Researcher: The target is a bacterial DUF4258 domain-containing protein: MSRDKKQGHEMGWTTVVWNDDPQDGNIEHVEQHGLTVEEVEHVLSDFDRMEVSRRSGLPIIFGFLPDGRRVAVVIEEFDDSTVYPVTAFEVRV

The starting minibinder is: SIDYLRIQMHIQIRLMRNFIESVRVDPSNAPEYLRRLARNAAGFDPELARELEEFAEEAKGMSAEEAIEAGERMLEKLLAKLAEYERMREAARQ

Modeller: All structures and binding effects here are computed predictions, not measurements.

Researcher: For binding to the target, is the binder's R36Y variant an upgrade or a downgrade?

Modeller: A predicted downgrade. R36, on helix 2, hydrogen-bonds to target Q23 and forms a salt bridge with target D24. Tyrosine lacks the charge for that bridge, but the variant cannot be placed reliably, so its contacts are unknown.

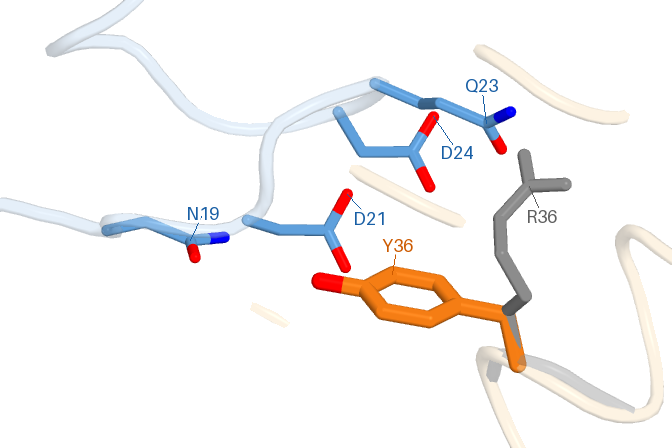
R36Y overlaid on the earlier pose, with the old side chain gray, the new one orange, and target N19, D21, Q23 and D24 blue. Throughout, dashed lines are the polar contacts of just the one model drawn; the text counts only contacts that most of the models share.

Researcher: Is R36E harmful or helpful?

Modeller: Harmful, the predictions suggest. The binding geometry is again uncertain, but an acid replacing arginine would plausibly repel target D24.

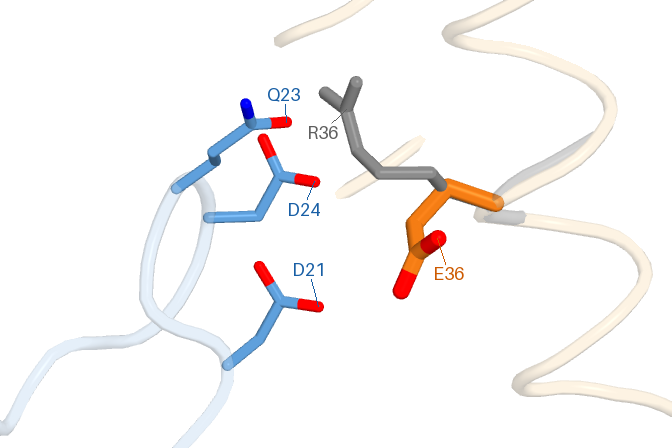
R36E overlaid on the earlier pose, with target D21, Q23 and D24.

Researcher: Is S22R neutral as far as binding goes?

Modeller: No, it's predicted to be highly beneficial. S22, on helix 1, has no consistent target partner, whereas arginine reaches target D24 in a salt bridge. Binder R39 takes over from R36 in hydrogen-bonding to target Q23, and binder R89 loses its bridge to target D79. The new charge pair seems to outweigh the losses. This becomes the working design.

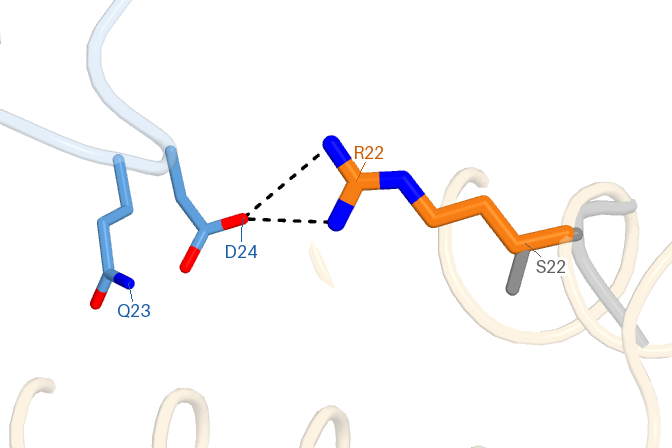
S22R with target Q23 and D24, the old binder overlaid on the new pose.

Researcher: What is the expected affinity change for L15S with L37I?

Modeller: A predicted increase, and both carry forward. On helix 1, L15 only grazes target N19 and D24, while serine hydrogen-bonds to D24. On helix 2, I37 brushes target Q23 and D24, where leucine had no lasting contact. The binder shifts: its N18 gains a hydrogen bond to D24, and its R36 loses the bridge there. A small polar residue may suit this loop, but neither mutation is tested alone.

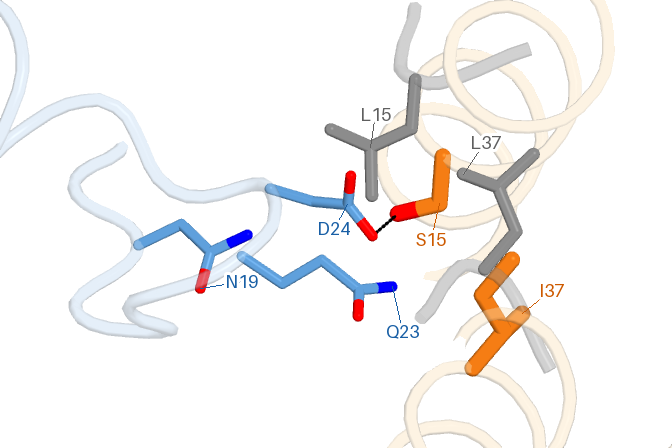
L15S and L37I with target N19, Q23 and D24.

Researcher: With Y33F and R93M, does the binder still hold on as well?

Modeller: No, it's predicted to hold on less well. Y33, on helix 2, makes a backbone hydrogen bond with target Q23. Phenylalanine instead rests against target D24, and binder R22 loses its bonds to both residues. Position 93, on helix 4, makes no regular contact either way. That suggests the missing hydroxyl matters, though the two mutations can't be separated.

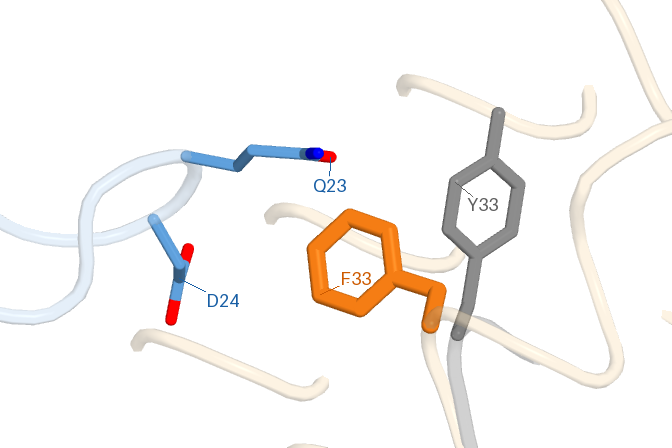
Y33F with target Q23 and D24.

Researcher: Gain, loss or no change from S15R?

Modeller: A computed loss. Arginine trades serine's hydrogen bond to target D24 for a salt bridge, but binder N18 and R22 lose their hydrogen bonds to target D24 and Q23, respectively. Its bulk probably disturbs these neighbours despite the suitable charge.

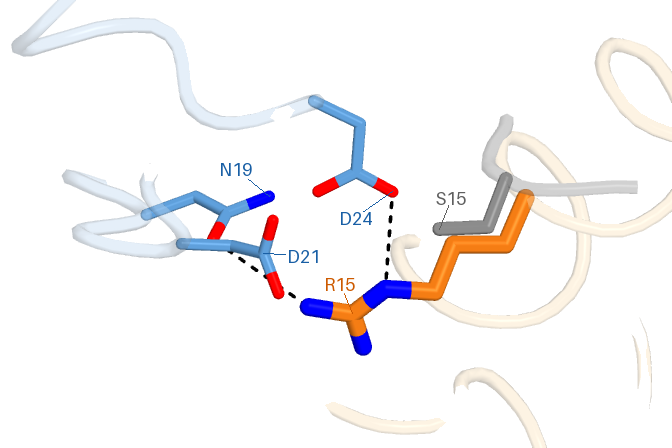
S15R with target N19, D21 and D24.

Researcher: Is N18V with R36E an upgrade or a downgrade?

Modeller: A large predicted downgrade. Valine cannot keep N18's hydrogen bond to target D24. In the working design, R36 bridges to target D21, so glutamate puts two negative charges together. New bonds from binder H10 and R17 to target F78 and E76 apparently don't compensate. Both mutations could contribute.

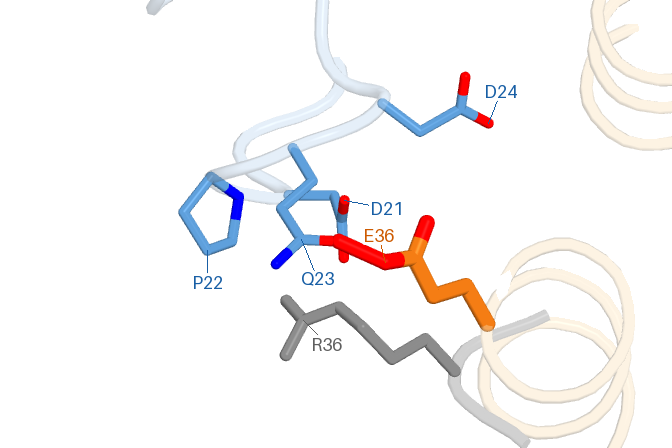
R36E with target D21, P22, Q23 and D24.

Researcher: Is S15H harmful or helpful?

Modeller: Very harmful, as modelled. Histidine lies against target D21 and gives up serine's bond to target D24. Binder Y33 and R36 pick up D24, but binder N18, R22 and Y33 lose their former hydrogen bonds to the loop. Again, size may be the problem.

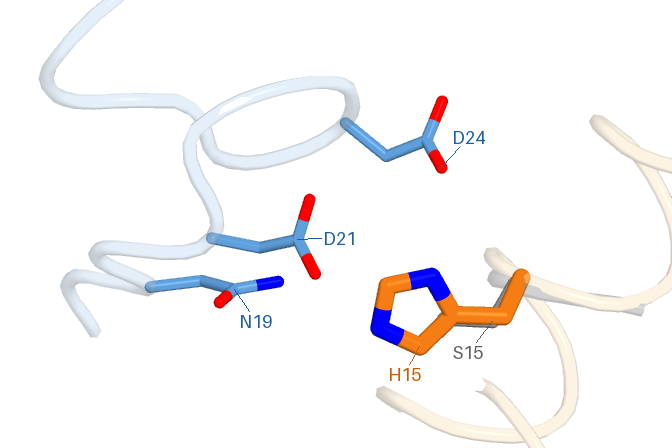
S15H with target N19, D21 and D24.

Researcher: Is R22L a neutral change?

Modeller: No, it's predicted to be detrimental. R22 both bridges to target D24 and hydrogen-bonds to the backbone of target Q23. Leucine can do neither and finds no stable contact, which likely explains the decline. Binder Y33 switches its hydrogen bond from Q23 to D24.

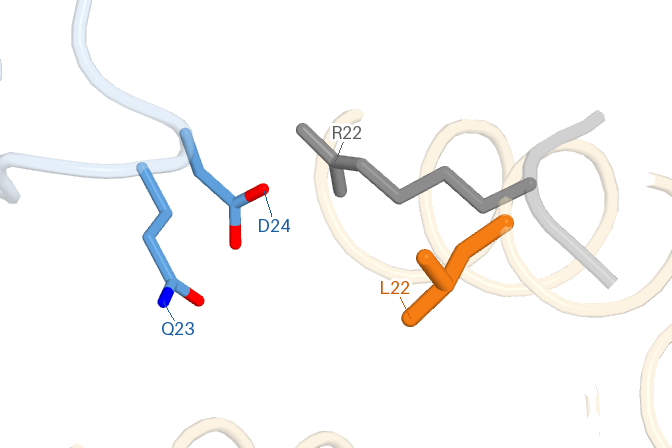
R22L with target Q23 and D24.

Researcher: What affinity change is expected for R14K?

Modeller: A large predicted decrease. R14, on helix 1, bridges to target E76 and lies against target F78, Y84 and V86. Lysine keeps all but V86. Elsewhere, binder Y33 loses its bond to target Q23, and binder E86 approaches the like-charged target D79. Arginine's broad, flat end may seat the helix better, though the local change hardly explains so large an effect.

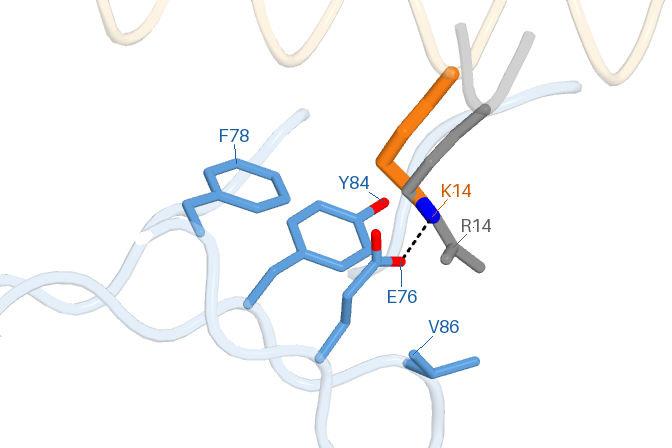
R14K with target E76, F78, Y84 and V86.

Researcher: Does the R22Y variant hold onto the target as well as the working design?

Modeller: No, its modelled grip is weaker. Tyrosine replaces none of arginine's contacts with target Q23 and D24, although binder Y33 gains a hydrogen bond to D24. As with serine and leucine, the missing feature seems to be a long, positive side chain.

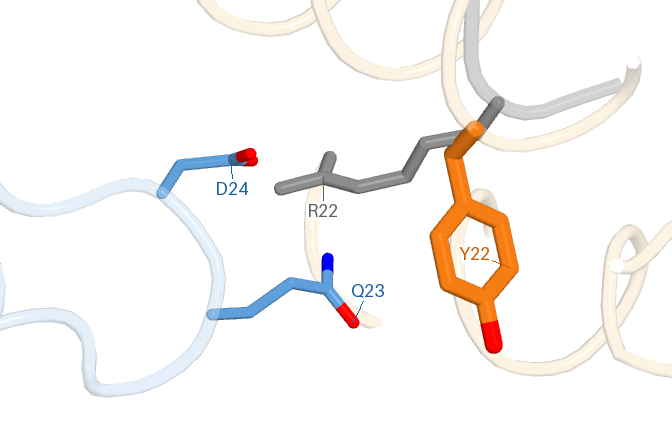
R22Y with target Q23 and D24.

Researcher: Gain, loss or no change from S15K?

Modeller: A large predicted loss. In place of serine's hydrogen bond, lysine bridges to both target D21 and D24. However, binder N18 and R22 lose their bonds to D24, and binder Y33 its bond to target Q23. As with arginine, added charge pairing seems a poor trade for the surrounding network.

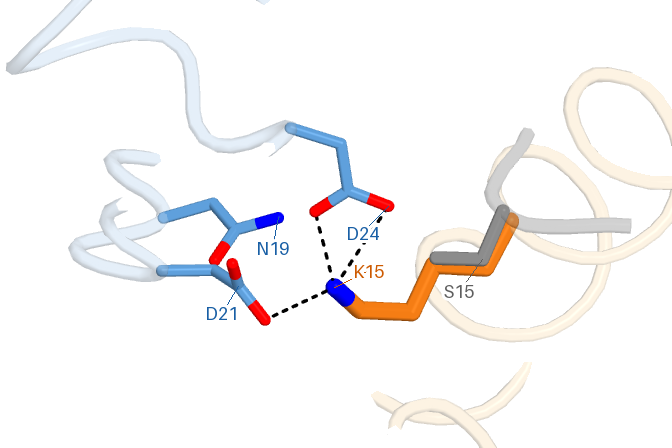
S15K with target N19, D21 and D24.

Researcher: Is R6W an upgrade or a downgrade?

Modeller: A predicted upgrade. R6, on helix 1, bridges to target D79 and hydrogen-bonds to the backbone of target F78. Tryptophan gives up both bonds and spreads over target F78, D79 and T82. Covering this strand surface may be worth more than polar bonds that compete with water. W6 joins the working design.

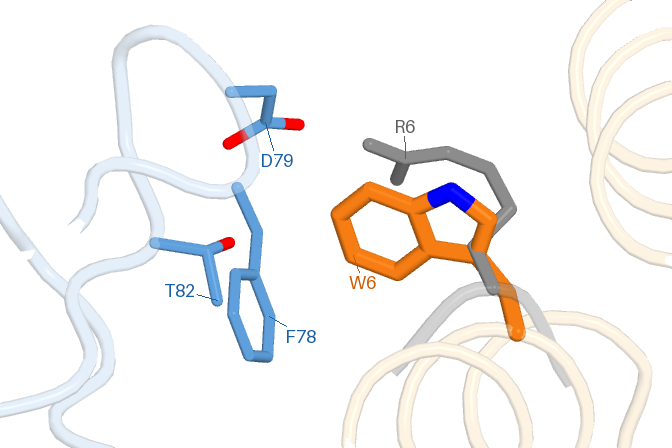
R6W with target F78, D79 and T82.

Researcher: Is R89S harmful or helpful?

Modeller: Harmful, by prediction. In the working design, R89 reaches from helix 4 to bridge with target D79. Serine is presumably too short to engage it, and has no charge to offer. Binder R36 also loses a hydrogen bond to target Q23.

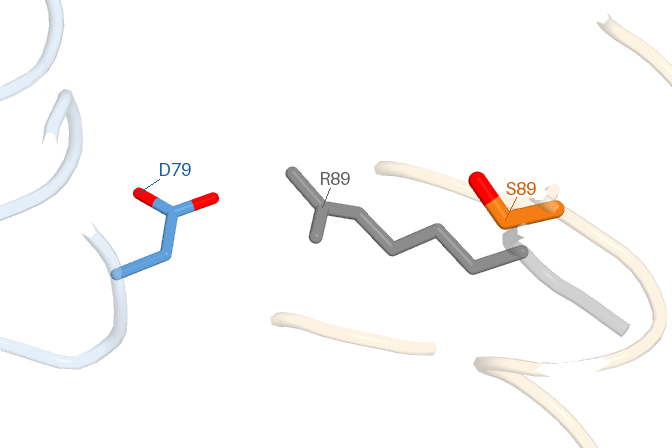
R89S with target D79.

Researcher: Is W6R with N40D neutral for binding?

Modeller: No, it's predicted to be strongly detrimental. Arginine regains its bridge to target D79 but sacrifices tryptophan's packing, undoing a favorable mutation. On helix 2, N40 hydrogen-bonds to target D21, and aspartate puts a like charge there instead. Repulsion probably adds to the cost, though N40D is not tested alone.

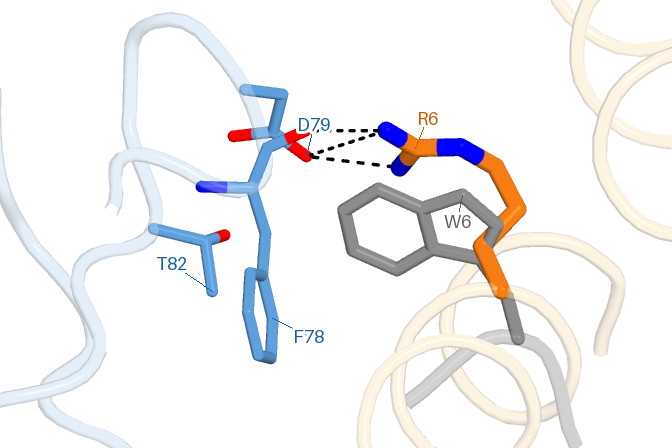
W6R with target F78, D79 and T82.

Researcher: What is the expected affinity change for R14G?

Modeller: A computed decrease. Glycine removes the bridge to target E76 and the packing against target Y84 and V86, and may also loosen the helix. The contacts don't explain why lysine, in an earlier working design, costs more.

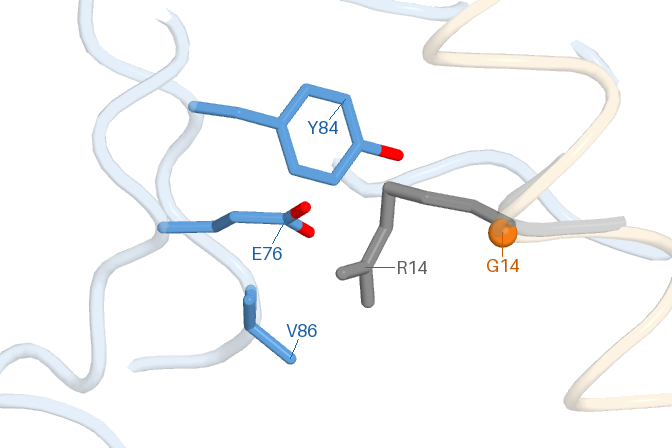
R14G with target E76, Y84 and V86.

Researcher: Does the I11L variant still hold on as well as before?

Modeller: Yes, and it's predicted to hold even better. I11, on helix 1, touches target V17, and leucine adds target N19 and Y84. The two side chains are the same size, so moving the branch outward probably improves the fit. Binder R36 meanwhile exchanges its hydrogen bond to target Q23 for contact with target P22. L11 is kept.

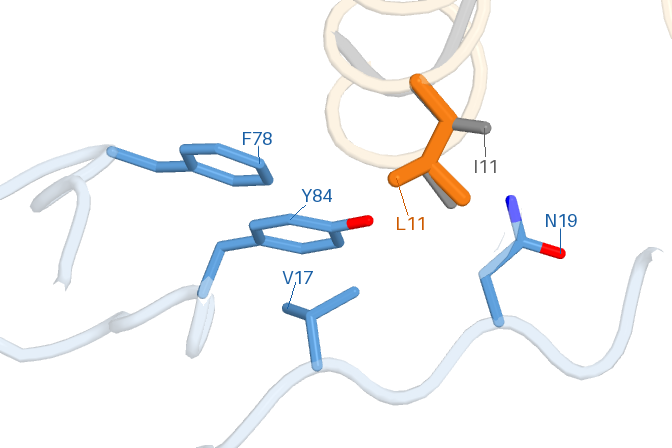
I11L with target V17, N19, F78 and Y84.

Researcher: Which design ranks best overall?

Modeller: The one carrying R6W, I11L, L15S, S22R and L37I, predicted to bind far better than the start: SIDYLWIQMHLQIRSMRNFIERVRVDPSNAPEYLRRIARNAAGFDPELARELEEFAEEAKGMSAEEAIEAGERMLEKLLAKLAEYERMREAARQ

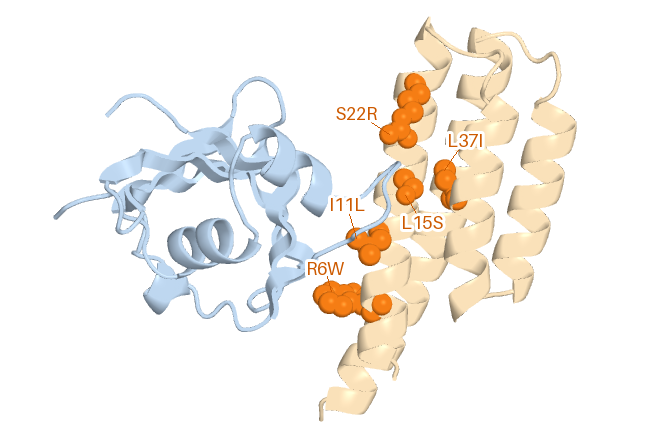
The final complex, with the target pale blue, the binder pale orange, and side chains that differ from the start as orange spheres.

Researcher: What does this target want from a binder?

Modeller: Along the target's strands, the predictions favor well-fitted packing: tryptophan at binder position 6 and histidine at 10 against target F78, and isoleucine at 7 and leucine at 11 against target V17. They also favor arginines at binder positions 14 and 89, paired with target E76 and D79.

At the target's acidic loop, D21 to D24, they favor a polar network from the binder: arginines at 22 and 36, a small serine at 15, and hydrogen bonds from N18, Y33 and N40, although those three are only changed alongside other mutations.

They argue against acids facing that loop, replacing those four arginines (even with lysine at 14), and bulky residues at binder position 15, even ones that make new salt bridges.